The starting design is a nanobody that lies across the beta sheet of its target, the small ribosomal subunit protein bS6 from the Terrabacteria group.

Target sequence: MRKYETVFIVNPDLDDEATEAVVEKILDTINNTKGEVVKADKWGTKKLAYEVQDYKAGYYTVVNFKGEAETVDELERVYRITDTILKFLILKDEE

Starting design: DVQLQASGGGSVQAGGSLRLSCVASQNTLDLELMGWYRQVPGSQRERVALIFAGLSPVAGSVEGRFTISRDNAKNSIYLQMNNLKPEDSAVYYCRAYIEGDYWGQGTQVTVSS

Predicted complex (target, then binder):
């Protein structure tokens, strides 16, 4: 297995239950593809205190995981088809 | 290769402020992710603040007290730390990702009660 870090931003307009479901979908994707979630940091919704927002805020989650090539391929596929994920990045967490 | 040099650490009494700086050897405009992390000996490195996707979130434990920012003209990122507490004492590391993962050497922050 190789070490990875992924950061993703969930649509801030979702309620807490829907947001948690998106996060769990991502964690499950890792676990179901020969991966292992090492740490998940849920930073929560970061909204600037302004009258108007158009995705200038989002629910930030950062996950450290170990996985195979299929783990990363499937994670990227799931990210791309999940409309409620606004942006993502998958990083190799190698020294 | 990106080289990162962290500075600005030091000793301060509780309630005080410090500003950490991290100078990158390359233009920070093209960095995909930038951030500050901290580590106390014997513990895992903790994420403190990020710049990603045009937003600059901080960890809940430091919300309202710490702010991450950048100055592209100086190829630098900063961590402004206000209302410091003894539990903020750690070695602080800056990180940058651009086709590779790069870390600064760390700068010690010590907050006395």
């Amino acid at each position: 297995m190789r070490k990875y870090e992924t950061v993703f931003i969930v649509n801030p307009d979702l309620d807490d239950e829907a947001t948690e479901a998106v996060v769990e979908k991502i964690l499950d994707t890792i676990n179901n593809t020969k991966g292992e979630v090492v740490k998940a940091d849920k930073w929560g919704t970061k909204k600037l205190a302004y009258e108007v927002q158009d995705y200038k805020a989002g629910y930030y989650t950062v996950v450290n995981f170990k996985g195979e090539a299929e783990t990363v391929d499937e994670l990227e596929r799931v990210y791309r088809i999940t409309d409620t994920i606004l942006k993502f990045l998958i990083l190799k967490d190698e020294e | 290769d990106v080289q990162l040099q962290a500075s600005g650490g030091g000793s301060v009494q509780a309630g005080g402020s410090l500003r950490l700086s991290c100078v990158a050897s390359q233009n920070t405009l093209d960095l995909e992710l930038m951030g500050w992390y901290r580590q106390v000996p014997g513990s895992q490195r903790e994420r403190v603040a990020l710049i990603f996707a045009g937003l600059s979130p901080v960890a809940g434990s430091v919300e309202g007290r710490f702010t991450i920012s950048r100055d592209n003209a100086k190829n630098s990122i900063y961590l402004q730390m206000n209302n410091l507490k003894p539990e903020d004492s750690a070695v602080y590391y800056c990180r940058a990702y651009i086709e590779g993962d790069y870390w600064g050497q760390g700068t010690q922050v010590t907050v006395s009660s």

All structures here are computed models, and the binding outcomes are predictions drawn from them, not measurements. Residues are numbered sequentially along each chain, without an antibody numbering scheme.

The binder's CDR2 places Phe52 among target Val7, Ile9 and Leu89, while Leu50 and Pro57 meet target Trp43. Leu33 of CDR1 and Tyr97 of CDR3 also reach target Leu89. Framework Arg47 forms salt bridges with target Glu5 and Asp41, and CDR3 Arg95 with target Glu5 and Asp93. Each swap is compared with the reference, meaning the best design so far, which is initially the starting design.

## Design 1: Y97W

Basically, Y97W pushes predicted binding downward. In the reference, CDR3 Tyr97 rests on target Leu89 and Leu91. Tryptophan may be too bulky for this site, but the variant cannot be placed reliably on the target, so its contacts are unknown.

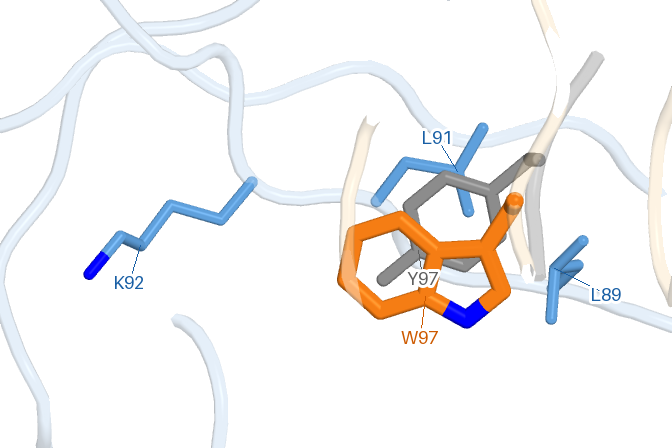
Y97W beside target Leu89, Leu91 and Lys92, with the old side chain gray, the new one orange and target residues blue. Only one of the repeated predictions is pictured each time, with dashes for its possible hydrogen bonds; a bond that most other predictions lack is treated as absent in the text.

## Design 2: F52L

The F52L variant should bind the target less tightly than the reference. CDR2 Phe52 nestles among target Val7, Ile9, Tyr60, Lys87, Phe88 and Leu89. Leucine probably covers this largely nonpolar patch less well, although the modelled complex is too uncertain to show it.

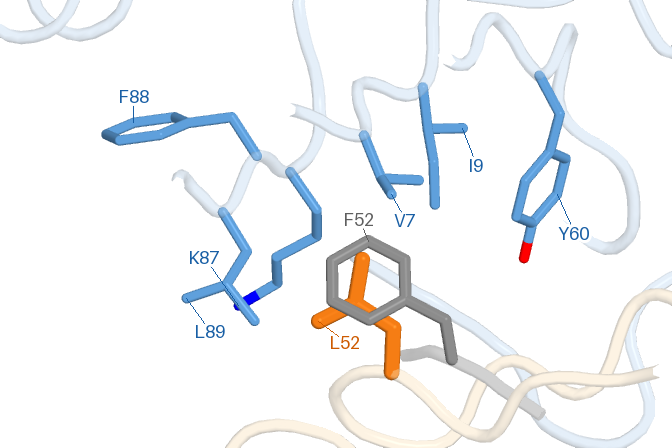
F52L among target Val7, Ile9, Tyr60, Lys87, Phe88 and Leu89.

## Design 3: L55F

L55F leaves the binder's predicted hold on the target about as it was. CDR2 Leu55 touches target Ala57 and Tyr60, whereas phenylalanine reaches target Ile9, Lys46, Lys47, Leu48, Gly58 and Tyr60. However, binder Arg47 and Ala59 lose contact with target Trp43. Gains and losses may cancel, and Leu55 stays.

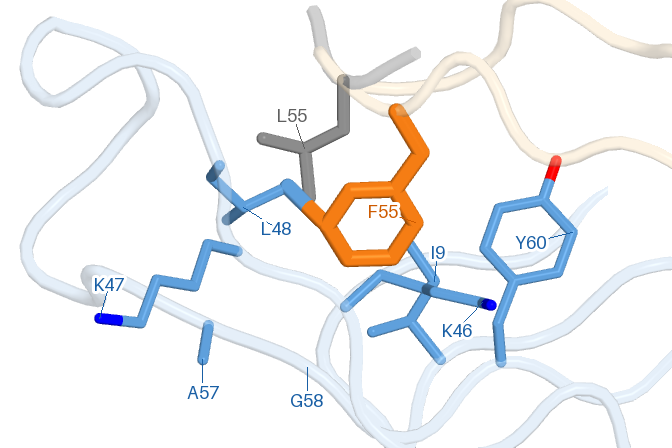
L55F with target Ile9, Lys46 to Leu48, Ala57, Gly58 and Tyr60.

## Design 4: P57G

In essence, P57G moves predicted binding upward. CDR2 Pro57 lies against target Trp43, Lys46 and Tyr60, while glycine only grazes that tryptophan. Contacts alone do not explain the gain. Proline restricts the backbone, and the small, flexible glycine may let the loop settle more comfortably. P57G enters the reference.

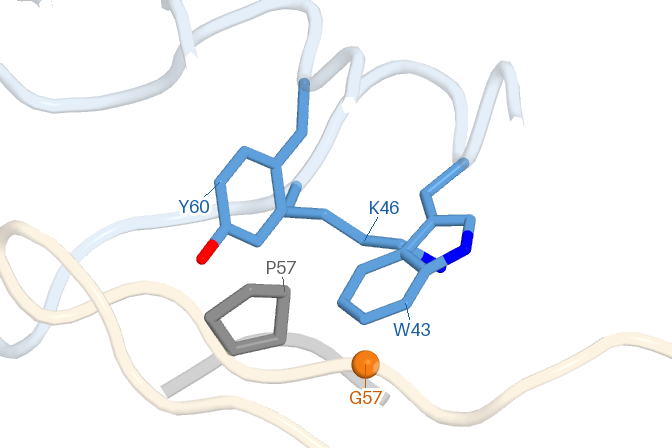
P57G beside target Trp43, Lys46 and Tyr60.

## Design 5: S56A

The S56A variant is expected to bind more tightly than the reference. CDR2 Ser56 hardly reaches target Lys46 and Tyr60, whereas alanine sits against target Ala49. Hydrogen bonds also appear between the backbones of binder Gly54 and target Ala49, and between binder Arg70 and target Tyr50. These changes suggest a better seating against this target loop. S56A is carried forward with P57G.

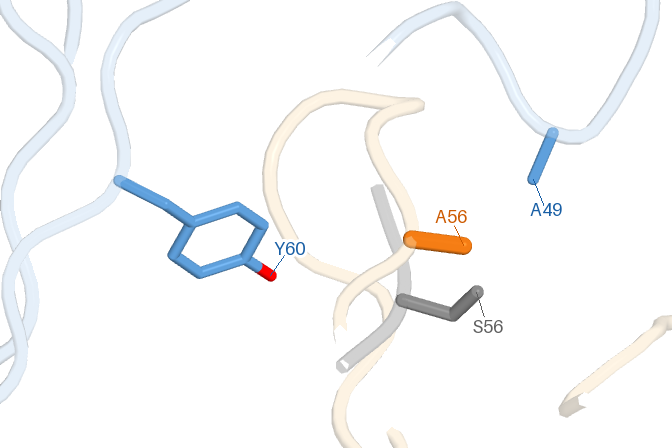
S56A near target Ala49 and Tyr60.

## Design 6: L33G

L33G leaves the modelled hold looser than that of the reference. CDR1 Leu33 now touches target Leu89 and Leu91, and glycine retains only a glancing contact with the former. Binder Arg47 also loses its salt bridge to target Asp41. Removing the side chain probably leaves the target's leucines poorly covered.

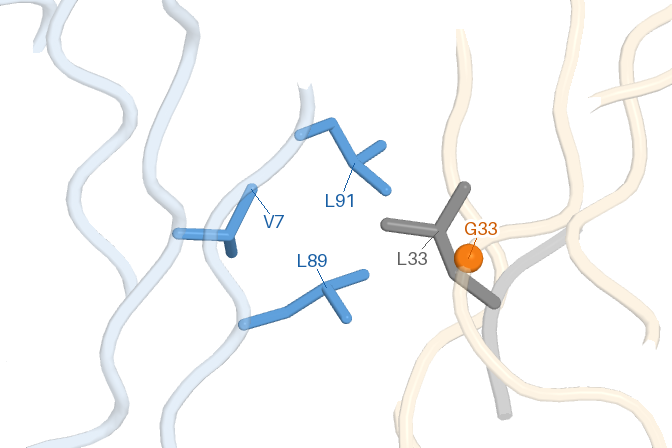
L33G facing target Val7, Leu89 and Leu91.

## Design 7: G54H

G54H sends computed binding downward. Either residue at this CDR2 position makes the backbone hydrogen bond to target Ala49. With histidine, however, binder Arg70 loses its bond to target Tyr50, and binder Leu33 parts from target Leu91. The loop may need glycine's small size or backbone freedom here.

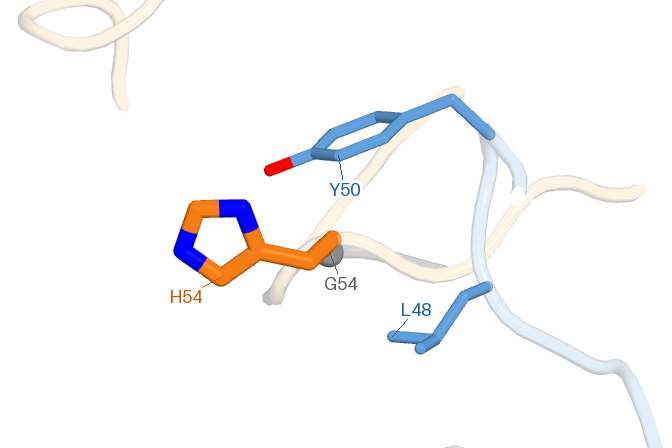
G54H near target Leu48 and Tyr50.

## Design 8: L50Y

The L50Y variant is predicted to bind less tightly than the reference. CDR2 Leu50 fits against target Trp43, Tyr60 and Val62. Tyrosine gains a hydrogen bond to target Glu5 and contact with target Val7, but gives up target Tyr60. The new bond apparently does not repay the cost of accommodating a larger, more polar side chain.

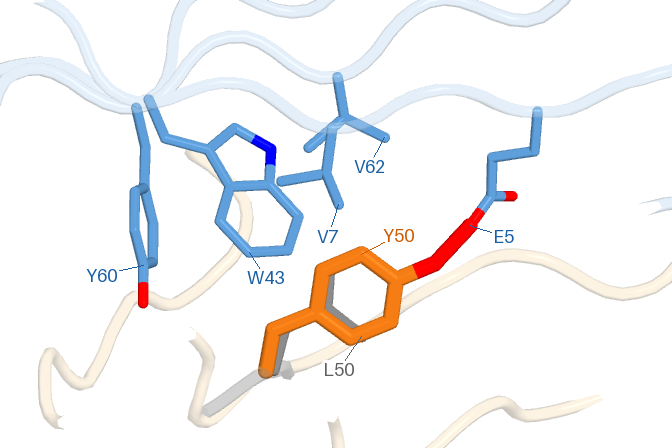
L50Y among target Glu5, Val7, Trp43, Tyr60 and Val62.

## Design 9: V58I

V58I leaves the computed hold much the same as the reference's. Valine and isoleucine at this CDR2 position both merely brush target Trp43, so the extra carbon seems to have little to engage. Val58 is retained.

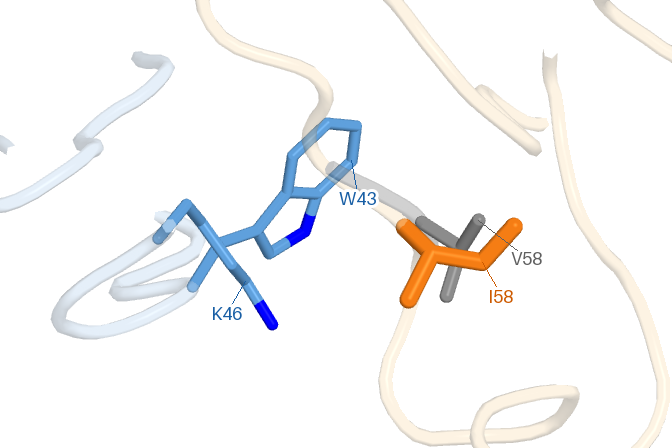
V58I beside target Trp43 and Lys46.

## Design 10: L50A

Basically, L50A pushes predicted binding sharply downward. Alanine still touches target Trp43 but falls short of target Tyr60 and Val62, which leucine reaches. Binder Arg47 also loses its links to target Asp41 and Asn64. Taken with L50Y, this suggests a site suited to a medium-sized nonpolar side chain.

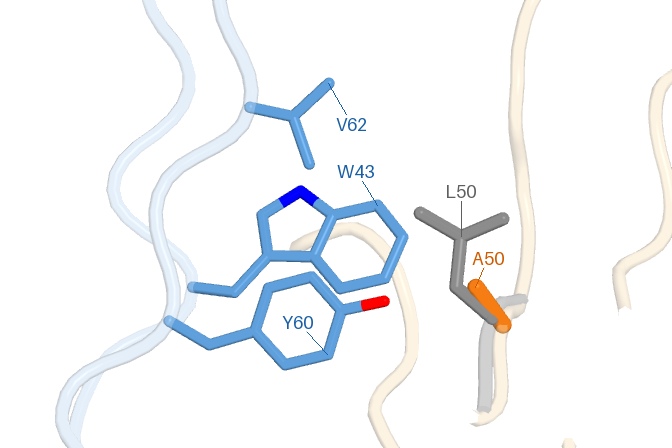
L50A facing target Trp43, Tyr60 and Val62.

## Design 11: D101S

The D101S variant should, by prediction, bind more tightly than the reference. CDR3 Asp101 makes only faint contact with target Lys92. Serine hydrogen-bonds to target Asp93, and binder Tyr97 gains a bond to the backbone of target Lys92. A neutral hydroxyl is plausibly a better neighbor for the target's aspartate than another negative charge. D101S joins S56A+P57G in the reference.

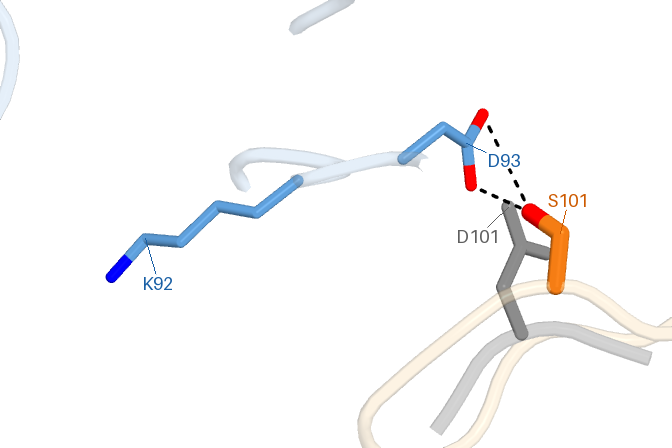
D101S beside target Lys92 and Asp93.

## Design 12: F52Y

F52Y leaves the predicted hold looser than the reference's. Tyrosine preserves the contacts of CDR2 Phe52 and adds a hydrogen bond to the backbone of target Phe88, so the contacts do not account for the decline. One possibility is that stripping water from the hydroxyl costs more than the bond returns.

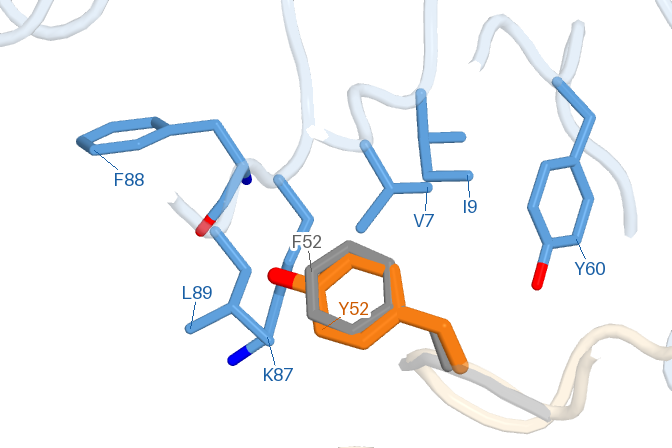
F52Y among target Val7, Ile9, Tyr60, Lys87, Phe88 and Leu89.

## Design 13: Y97L

Y97L drives modelled binding far downward. Leucine, like CDR3 Tyr97, touches target Leu89 and Leu91, but its side chain cannot hydrogen-bond to the backbone of target Lys92. Binder Leu33, Leu50 and Leu55 lose some packing too. Since tryptophan also fares poorly, the site may favor tyrosine's particular combination of ring and hydroxyl.

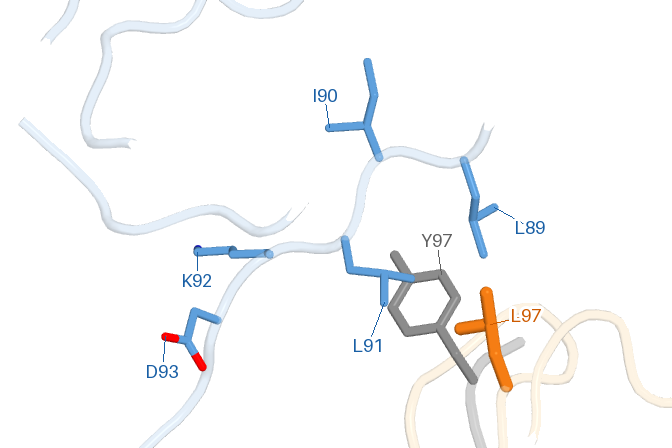
Y97L along target Leu89 to Asp93.

## Design 14: S101R

The S101R variant is expected to bind much less tightly than the reference. Arginine trades the bond between CDR3 Ser101 and target Asp93 for contact with target Leu91 and Lys92. It bonds to that lysine's backbone, while binder Tyr97 ceases to. The long side chain seems to compete with its neighbor, and no salt bridge to target Asp93 appears in return.

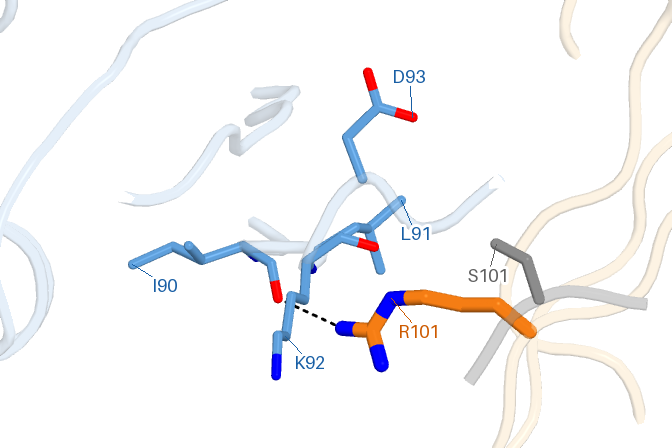
S101R along target Ile90 to Asp93.

## Design 15: G57N

G57N loosens the modelled hold relative to the reference. Where CDR2 Gly57 only skims target Trp43, Lys46 and Tyr60, asparagine presses against them and bonds to the backbone of target Gly44. Meanwhile, binder Leu50, Leu55 and Ser101 lose their links to target Tyr60, Lys47 and Asp93, respectively. Added bulk here may shift the binder off more useful contacts.

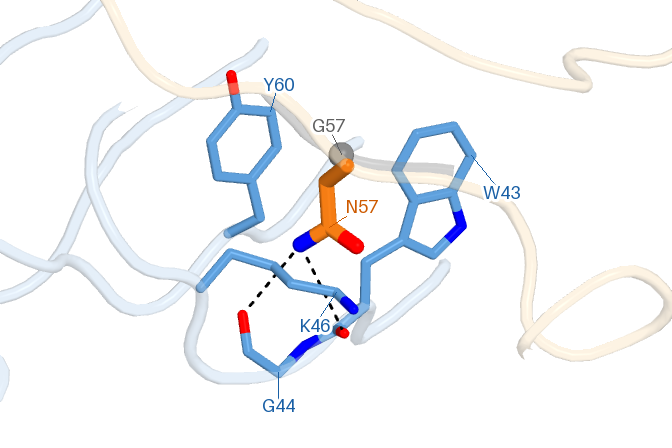
G57N with target Trp43, Gly44, Lys46 and Tyr60.

## Design 16: L33T

In short, L33T pushes predicted binding steeply downward. Threonine keeps CDR1 Leu33's contact with target Leu89 but not with target Leu91. As with glycine, binder Arg47 loses its salt bridge to target Asp41. Both swaps suggest that leucine's nonpolar reach matters, though the contacts do not clearly explain why this drop is so large.

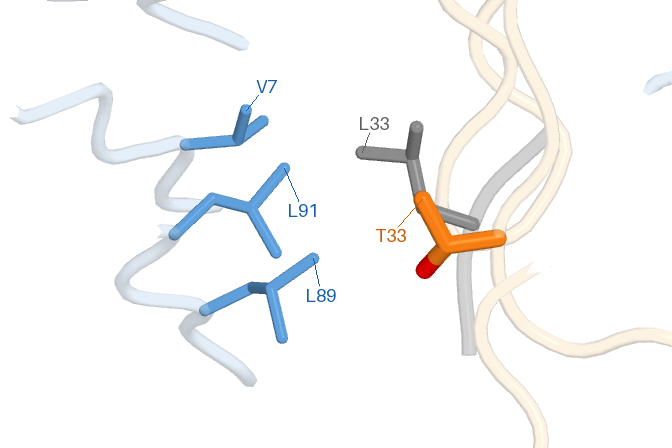
L33T facing target Val7, Leu89 and Leu91.

## Design 17: F52L

The F52L variant, now built on S56A+P57G+D101S, is predicted to bind far less tightly than the reference. Leucine keeps contact with target Val7, Ile9, Lys87 and Leu89, but loses target Phe88 and the backbone hydrogen bond to target Tyr60. Binder Gly54 and Arg95 also lose their bonds to target Ala49 and Asp93, respectively. With tyrosine also disfavored, a plain aromatic ring appears to seat the binder best.

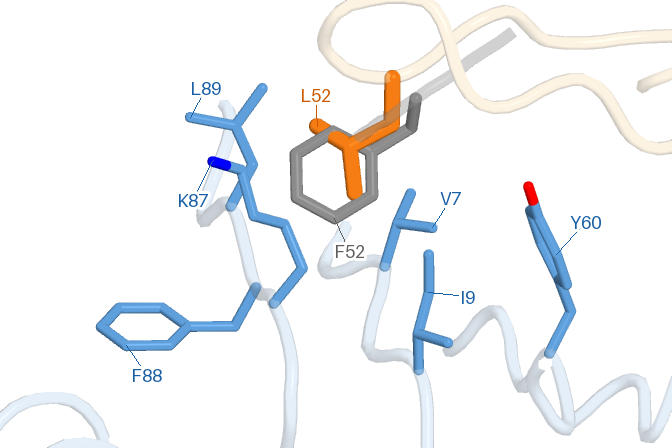
F52L surrounded by target Val7, Ile9, Tyr60, Lys87, Phe88 and Leu89.

## Design 18: G57A

G57A leaves the predicted hold weaker than the reference's. Alanine meets target Trp43, Lys46 and Tyr60 more fully than glycine, yet binder Leu55 again parts from target Lys47, and binder Ser101 loses its bond to target Asp93. Proline, asparagine and alanine all make more local contact than glycine and all fare worse, which suggests a need for room or backbone freedom.

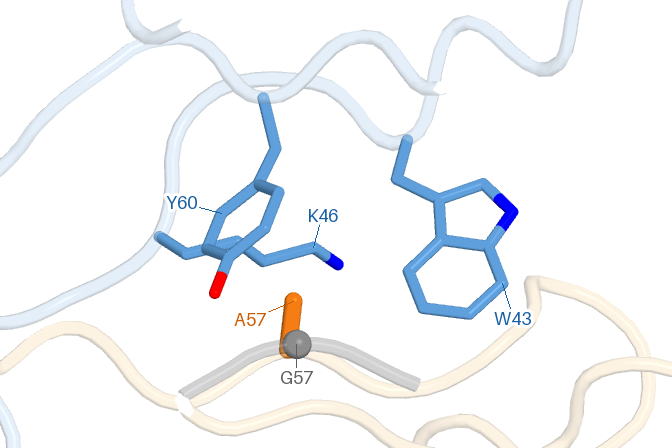
G57A beside target Trp43, Lys46 and Tyr60.

## The resulting binder

The best design overall is Design 11, S56A+P57G+D101S. It is predicted to bind far better than the starting design, and its interface is modelled with moderate confidence.

Final design: DVQLQASGGGSVQAGGSLRLSCVASQNTLDLELMGWYRQVPGSQRERVALIFAGLAGVAGSVEGRFTISRDNAKNSIYLQMNNLKPEDSAVYYCRAYIEGSYWGQGTQVTVSS

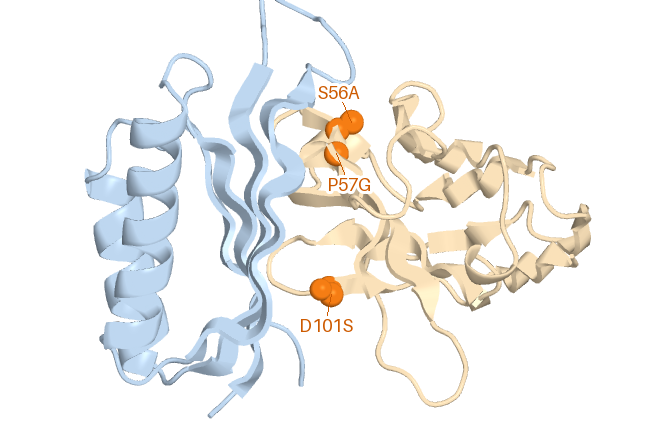
The final complex, with the target pale blue, the binder pale orange and the side chains that differ from the start as orange spheres.

The predictions favor a binder that covers the target's sheet with closely fitted side chains: phenylalanine at 52 for the patch around target Val7 and Ile9, leucine at 50 for target Trp43, Tyr60 and Val62, and leucine at 33 with tyrosine at 97 for target Leu89 and Leu91. Binder Arg47 and Arg95 pair with the target's acidic residues, although no swap tests them directly.

Around this core, the predictions favor small binder residues: glycine at 54 and 57, alanine at 56, and serine at 101 facing target Asp93. Binder positions 55 and 58 tolerate the larger nonpolar residues tried, without benefit. The changes to avoid are shrinking or enlarging the core side chains, adding a side chain at 54 or 57, and placing aspartate or arginine at 101, even when a swap offers a new hydrogen bond.